User: How can a small helical binder cover a site where greasy side chains lie among charges and exposed loop backbone? The target is a phage protein from Myxococcaceae, and the binder has 75 residues.

Target: MSLKDRLSKSKHKLIEQVTIDGERINLCRPTNPERLAVLDAAREAGEIGEDNKPLTNEGGLRLIARVVAAVAYDPETGERVFNPTDSADIETVYRAPWLEDVSKPAIAALHPNLEEVRGNS

Starting binder: MSEEEALEEVEWLIDFFESQLELSKKEGAENIKVIENFAYSILDYIEEAFPKDGERTKRLRKRLEKLLAEVRELQ

Folding the sequences together gives this model.
Amino acid sequence: MSLKDRLSKSKHKLIEQVTIDGERINLCRPTNPERLAVLDAAREAGEIGEDNKPLTNEGGLRLIARVVAAVAYDPETGERVFNPTDSADIETVYRAPWLEDVSKPAIAALHPNLEEVRGNS
Amino acid sequence: MSEEEALEEVEWLIDFFESQLELSKKEGAENIKVIENFAYSILDYIEEAFPKDGERTKRLRKRLEKLLAEVRELQ
């Protein structure tokens, strides 16, 4: 593992750990580039428009699935569980029966960090 | 991030889910629980992040309460 890899390992702030079907998953706040990549992928797939609003009911739900993929990490490896720009992974998350159970905490990972707001106010 | 920037980001999220609700009315409400979960998540956030008696905070709360009322009517 390179020095770059070692220094990059801890860049994500934990928002919440959830348990889905007996598996522990860390929900972590994405970086700004990661958020932009999610939006770019959703626009290219026709899920949202240039104003980032949903174009269809399915498109909006697929964006939520991309958000879940962007924030879900394996607590043992520290690696992302799903690739938010891979259509097969998004289809898996979109169809998952557990999607509703993680949507609230996954959306919380998109909010501005309370400590950053308080520290800058 | 400033309070103003945080409010703008929250407003964008509310705009997104208001649009999602309108689409759900046209195409079916299968995703309605996701919209409901969003509304509660944002309410929790604004109660912690912003002054409770702020005019913008009150307007955002009212938008979210309206969204929740519409969600409940579809269930």

Reply: It has to bury the nonpolar surface while finding partners for the polar groups it shields from water. Here its first helix runs along the target loop around P54 and on to N57, while its second crosses target I64, K104 and H111. All structures and outcomes here are computed rather than measured, so real binding may differ. Each mutant is compared with the template, meaning the best binder so far.

User: Is L23→W with E27→Y and F38→I tolerated without loss of affinity?

Reply: No, predicted affinity falls sharply. In the template, L23 rests against target P54, T56 and N57, E27 hydrogen bonds to the backbone of that asparagine, and F38 meets target I107. The mutant cannot be placed reliably on the target. Two bulky rings may crowd the loop, but no single mutation can be blamed.

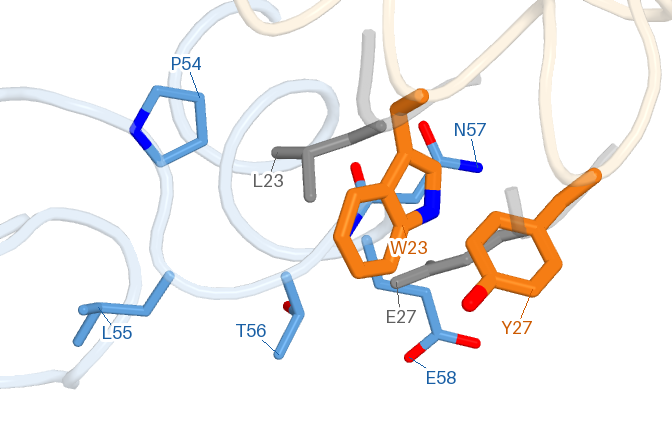
L23→W and E27→Y near target P54, T56 and N57, with old side chains gray, new ones orange and target residues blue. Dashes in these pictures mark polar contacts in a single prediction; the discussion ignores those that don't recur across predictions.

User: Would K33→A, V34→Y and N37→Y together be a gain or a loss for binding?

Reply: Neither one, as modelled, so the template stays. Binder A33 lets go of target E100. Binder Y34 still covers target L61 and I64, and Y37 stays against target K104 but gives up hydrogen bonds to E100 and S103. The larger rings may make up for the lost polar contacts.

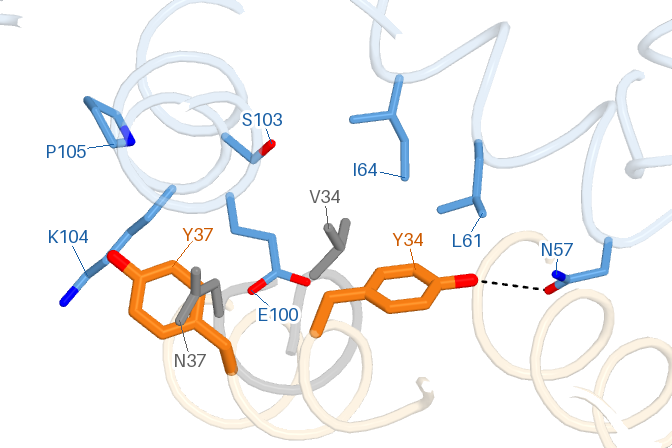
V34→Y and N37→Y near target L61, I64, E100, S103 and K104.

User: What's the binding verdict on Q20→K?

Reply: Unfavorable: weaker predicted binding. Binder Q20 fits against target P54 and G60 and hydrogen bonds to both the backbone and side chain of N57. Lysine shifts to target L61 and loses the backbone bond. An amide can both donate and accept hydrogen bonds, which probably suits this spot better than lysine, a donor only.

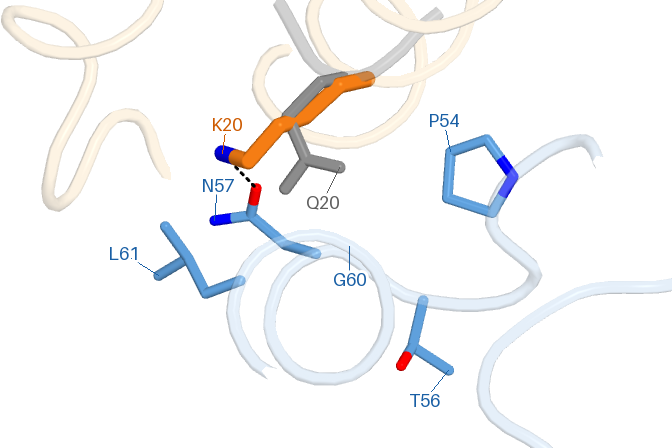
Q20→K near target P54, N57, G60 and L61.

User: Is D15→E tolerated?

Reply: Yes, with expected affinity about unchanged, and the template stays. Binder D15 only grazes target K53, and the longer glutamate finds no lasting partner.

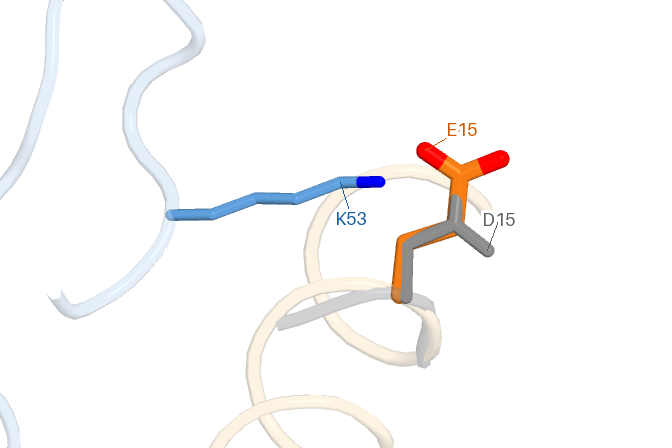
D15→E near target K53.

User: Would V34→E be a gain or a loss?

Reply: A predicted loss. Binder V34, on the second helix, sits against target L61, I64 and S103. Glutamate hydrogen bonds to S103, but leaves L61 and brings its negative charge close to target E100. Since the earlier triple mutant accommodates tyrosine here, charge is a likelier problem than size.

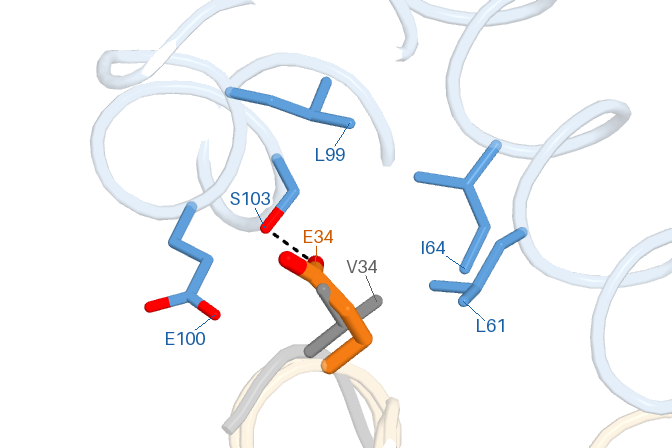
V34→E near target L61, I64, E100 and S103.

User: What's the verdict on W12→S, N31→Y and N37→E?

Reply: Indifferent: no real change in computed binding, and none is kept. Binder S12 loses the tryptophan's contact with target N52. Binder Y31 stays on target L61 and trades a hydrogen bond to N57 for contact with E100. Binder E37 retains target S103 and K104 but loses the bond to the E100 backbone.

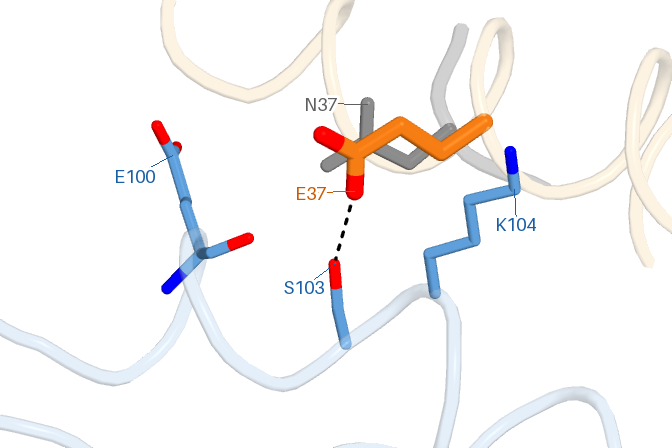
N37→E near target E100, S103 and K104.

User: Can the binder take E3→D, S19→L and Y45→K without losing affinity?

Reply: No, a large loss is predicted, with no dependable binding arrangement. In the template, E3 skims target V117, S19 touches target P54, and Y45 lies on target H111, P112 and L114, hydrogen bonding to the P112 backbone. Losing that ring is a plausible cause, though leucine could also crowd the loop.

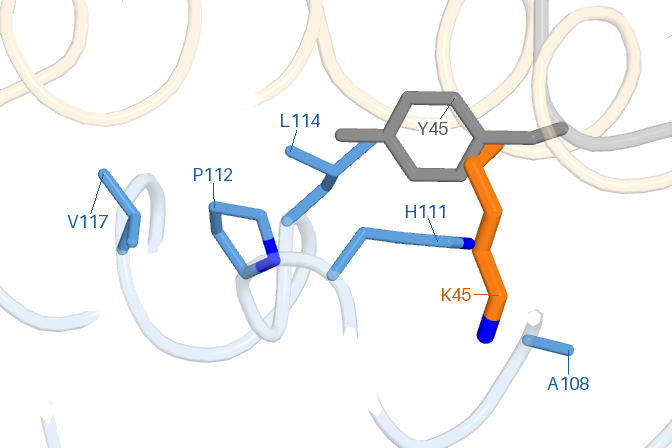
Y45→K near target H111, P112 and L114.

User: Is S2→T a gain or a loss for binding?

Reply: A large predicted gain, and this mutant becomes the template. Neither serine nor threonine, at the binder's N-terminus, holds a steady contact with the target. Elsewhere, binder E27, V34 and I35 pick up target T56, L99 and L61 respectively, while binder A6 and I42 lose target P112 and H111. The binder may settle differently, but local contacts do not explain the gain.

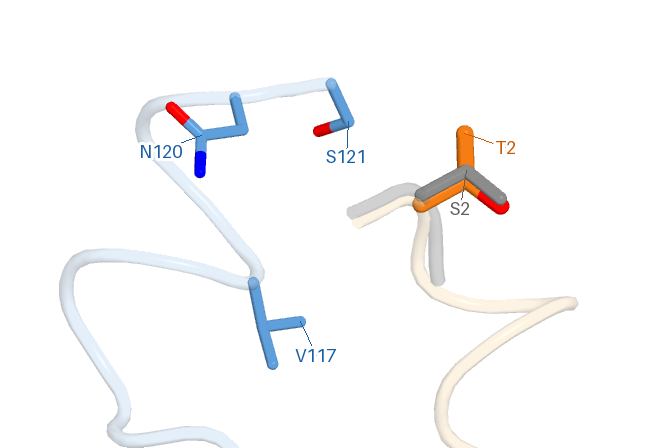
S2→T with target V117, N120 and S121.

User: What's the binding verdict on E3→L, E9→F and S19→A?

Reply: Unfavorable: much weaker binding is expected. In the new template, E9 forms a salt bridge with target R35. Phenylalanine lies against target L110 and P112 but cannot pair with that charge. Binder L3 and A19 keep much the same contacts as before, so the lost bridge is the leading suspect, although it is not tested alone.

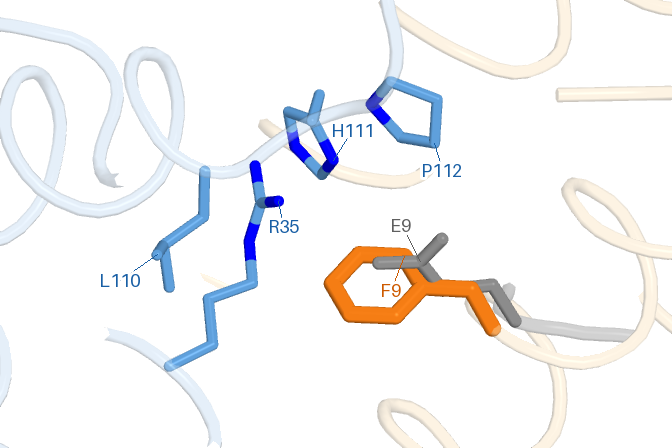
E9→F near target R35, L110 and P112.

User: Is A6→V tolerated without loss of affinity?

Reply: No, modelled affinity drops steeply. Binder A6, early in the first helix, touches target V117, whereas valine meets P112 instead. Binder E9 loses that proline, and the distant contacts with target T56 from E27 and with target L99 from V34 disappear. The branched side chain may nudge the whole binder out of position.

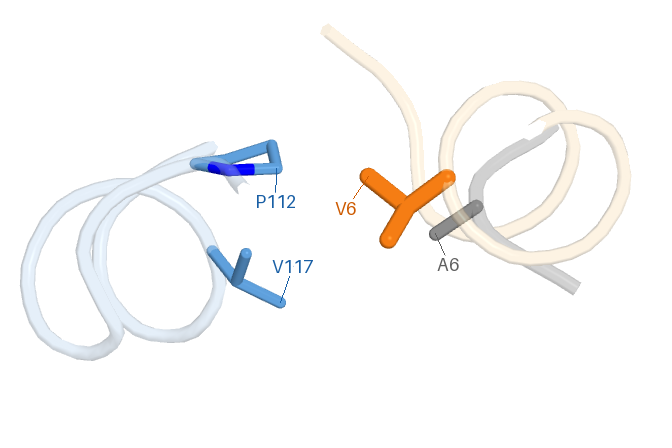
A6→V near target P112 and V117.

User: Would E4→K help or hurt binding?

Reply: Neither, by prediction, and the template stays. Binder position 4 has no stable target partner with either charge, which is probably why the reversal matters so little.

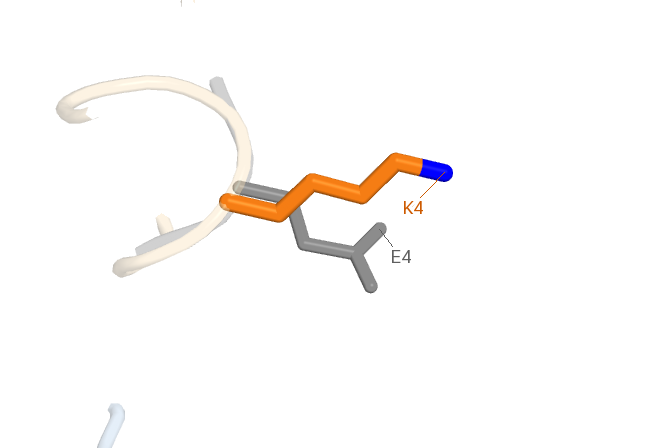
E4→K, with no target residue close enough to be drawn.

User: What's the verdict on Q20→H, F38→I and Y45→S?

Reply: Strongly unfavorable for predicted binding. Binder H20 preserves the hydrogen bonds to target N57, and I38 still meets target I107. Binder S45, however, loses the tyrosine's packing on target H111 and P112 and its bond to the P112 backbone. That points toward position 45, but F38→I also appears in another poor mutant and may contribute.

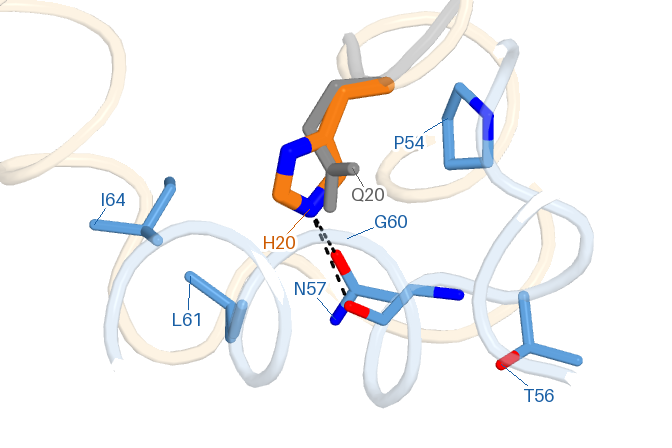
Q20→H near target P54, N57, G60 and L61.

User: Does affinity survive F16→Q?

Reply: Yes, it is predicted to stay about level, and the template is unchanged. Binder F16 covers target K53, P54 and L63, while glutamine keeps only K53. The ring therefore seems dispensable, despite its place in the interface.

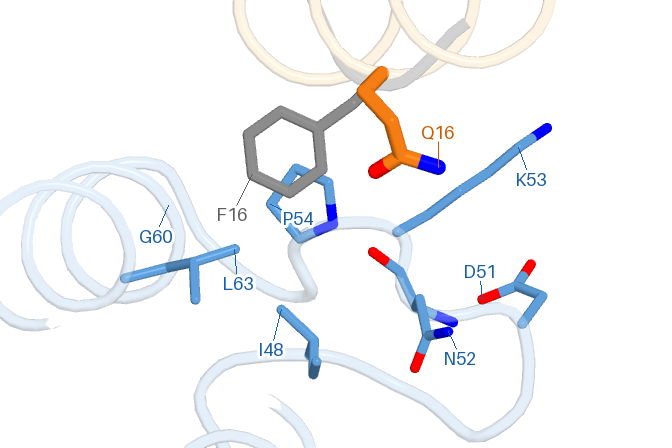
F16→Q near target K53, P54 and L63.

User: Would F16→Q combined with S19→W and Q20→S be a gain or a loss?

Reply: A heavy loss in computed binding. Binder W19 adds a hydrogen bond to the backbone of target P54, but Q16 and S20 hardly reach the loop. Binder Q20's bonds to target N57 vanish, as does the bridge from binder E9 to target R35. Since F16→Q alone is neutral, the short serine, the bulky tryptophan or the combination is probably responsible.

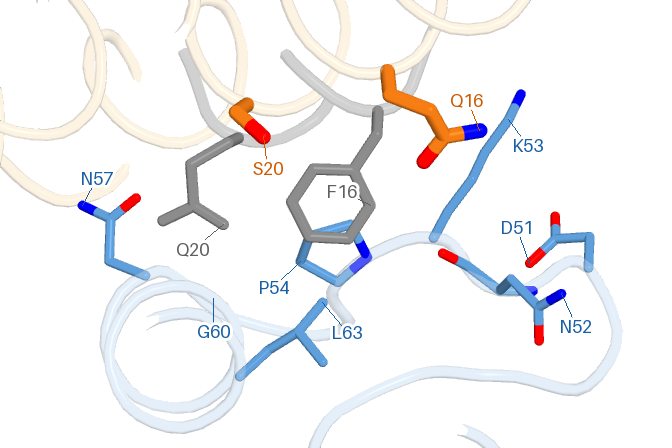
F16→Q and Q20→S near target K53, P54, N57 and G60.

User: How does binding fare with L23→Q, E30→Q and N31→T?

Reply: Poorly: it is predicted to be far weaker. Binder L23 spans target P54 through N57, whereas glutamine keeps only T56 and N57. In the binder's loop, Q30 remains marginal, and T31 stays on target L61 while adding a hydrogen bond to N57. Lost nonpolar cover may outweigh that bond, though the mutations are not separated.

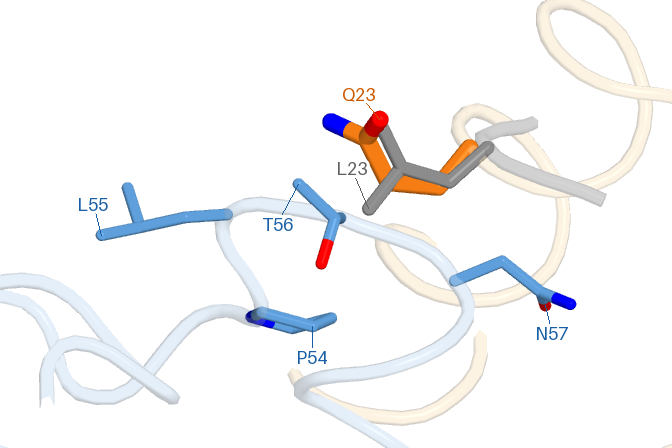
L23→Q near target P54, L55, T56 and N57.

User: Are F16→V, N31→G and S41→A tolerated together?

Reply: Yes, and predicted affinity even improves, making this the template. Binder V16 only brushes the target loop that F16 covers, and G31 loosens its contact with target L61. Binder A41 stays on target I107 without serine's hydrogen bonds to A108 and H111. Meanwhile binder L13 reaches target H111, and the backbone bond to target N57 passes from binder G28 to E30. Alanine may stabilize the helix and glycine may ease the turn, but none of the three can be credited alone.

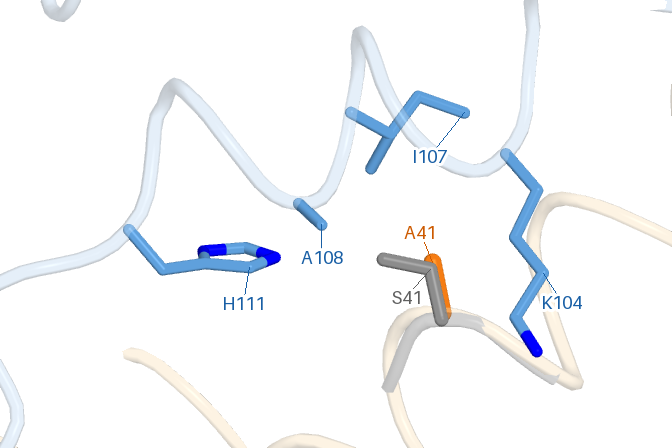
S41→A near target I107, A108 and H111.

User: Which design comes out best overall?

Reply: The one carrying S2→T, F16→V, N31→G and S41→A. It is predicted to bind far better than the starting binder, and its interface is modelled with confidence.

Final binder: MTEEEALEEVEWLIDVFESQLELSKKEGAEGIKVIENFAYAILDYIEEAFPKDGERTKRLRKRLEKLLAEVRELQ

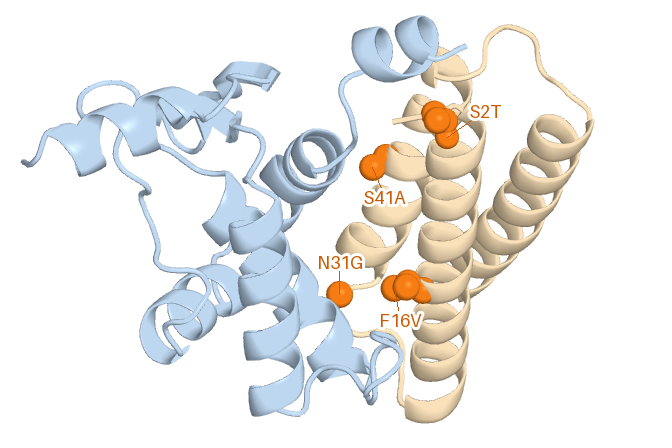
The whole final complex, with the target pale blue, the binder pale orange and side chains that differ from the start as orange spheres.

User: So what does this target want from a binder?

Reply: The predictions favor a first helix that surrounds target N57 with hydrogen bonding partners, here binder Q20, S24 and E27, and lays a leucine at 23 along the adjoining loop. They also favor a small alanine at 6 against target V117 and, less certainly, an acid at 9 facing target R35.

On the second helix, they favor an uncharged, hydrophobic residue at 34 for target L61, I64 and L99. The best design also keeps F38 on target I107 and Y45 on target H111, P112 and L114, though the evidence for these rings, as for L23, comes from combined mutations. Threonine at binder position 2 is favored for unclear reasons, and smaller residues at 16, 31 and 41 are favored as a set.

The clearest things to avoid, on these predictions, are lysine at binder position 20, valine at 6, and a negative charge at 34 beside target E100.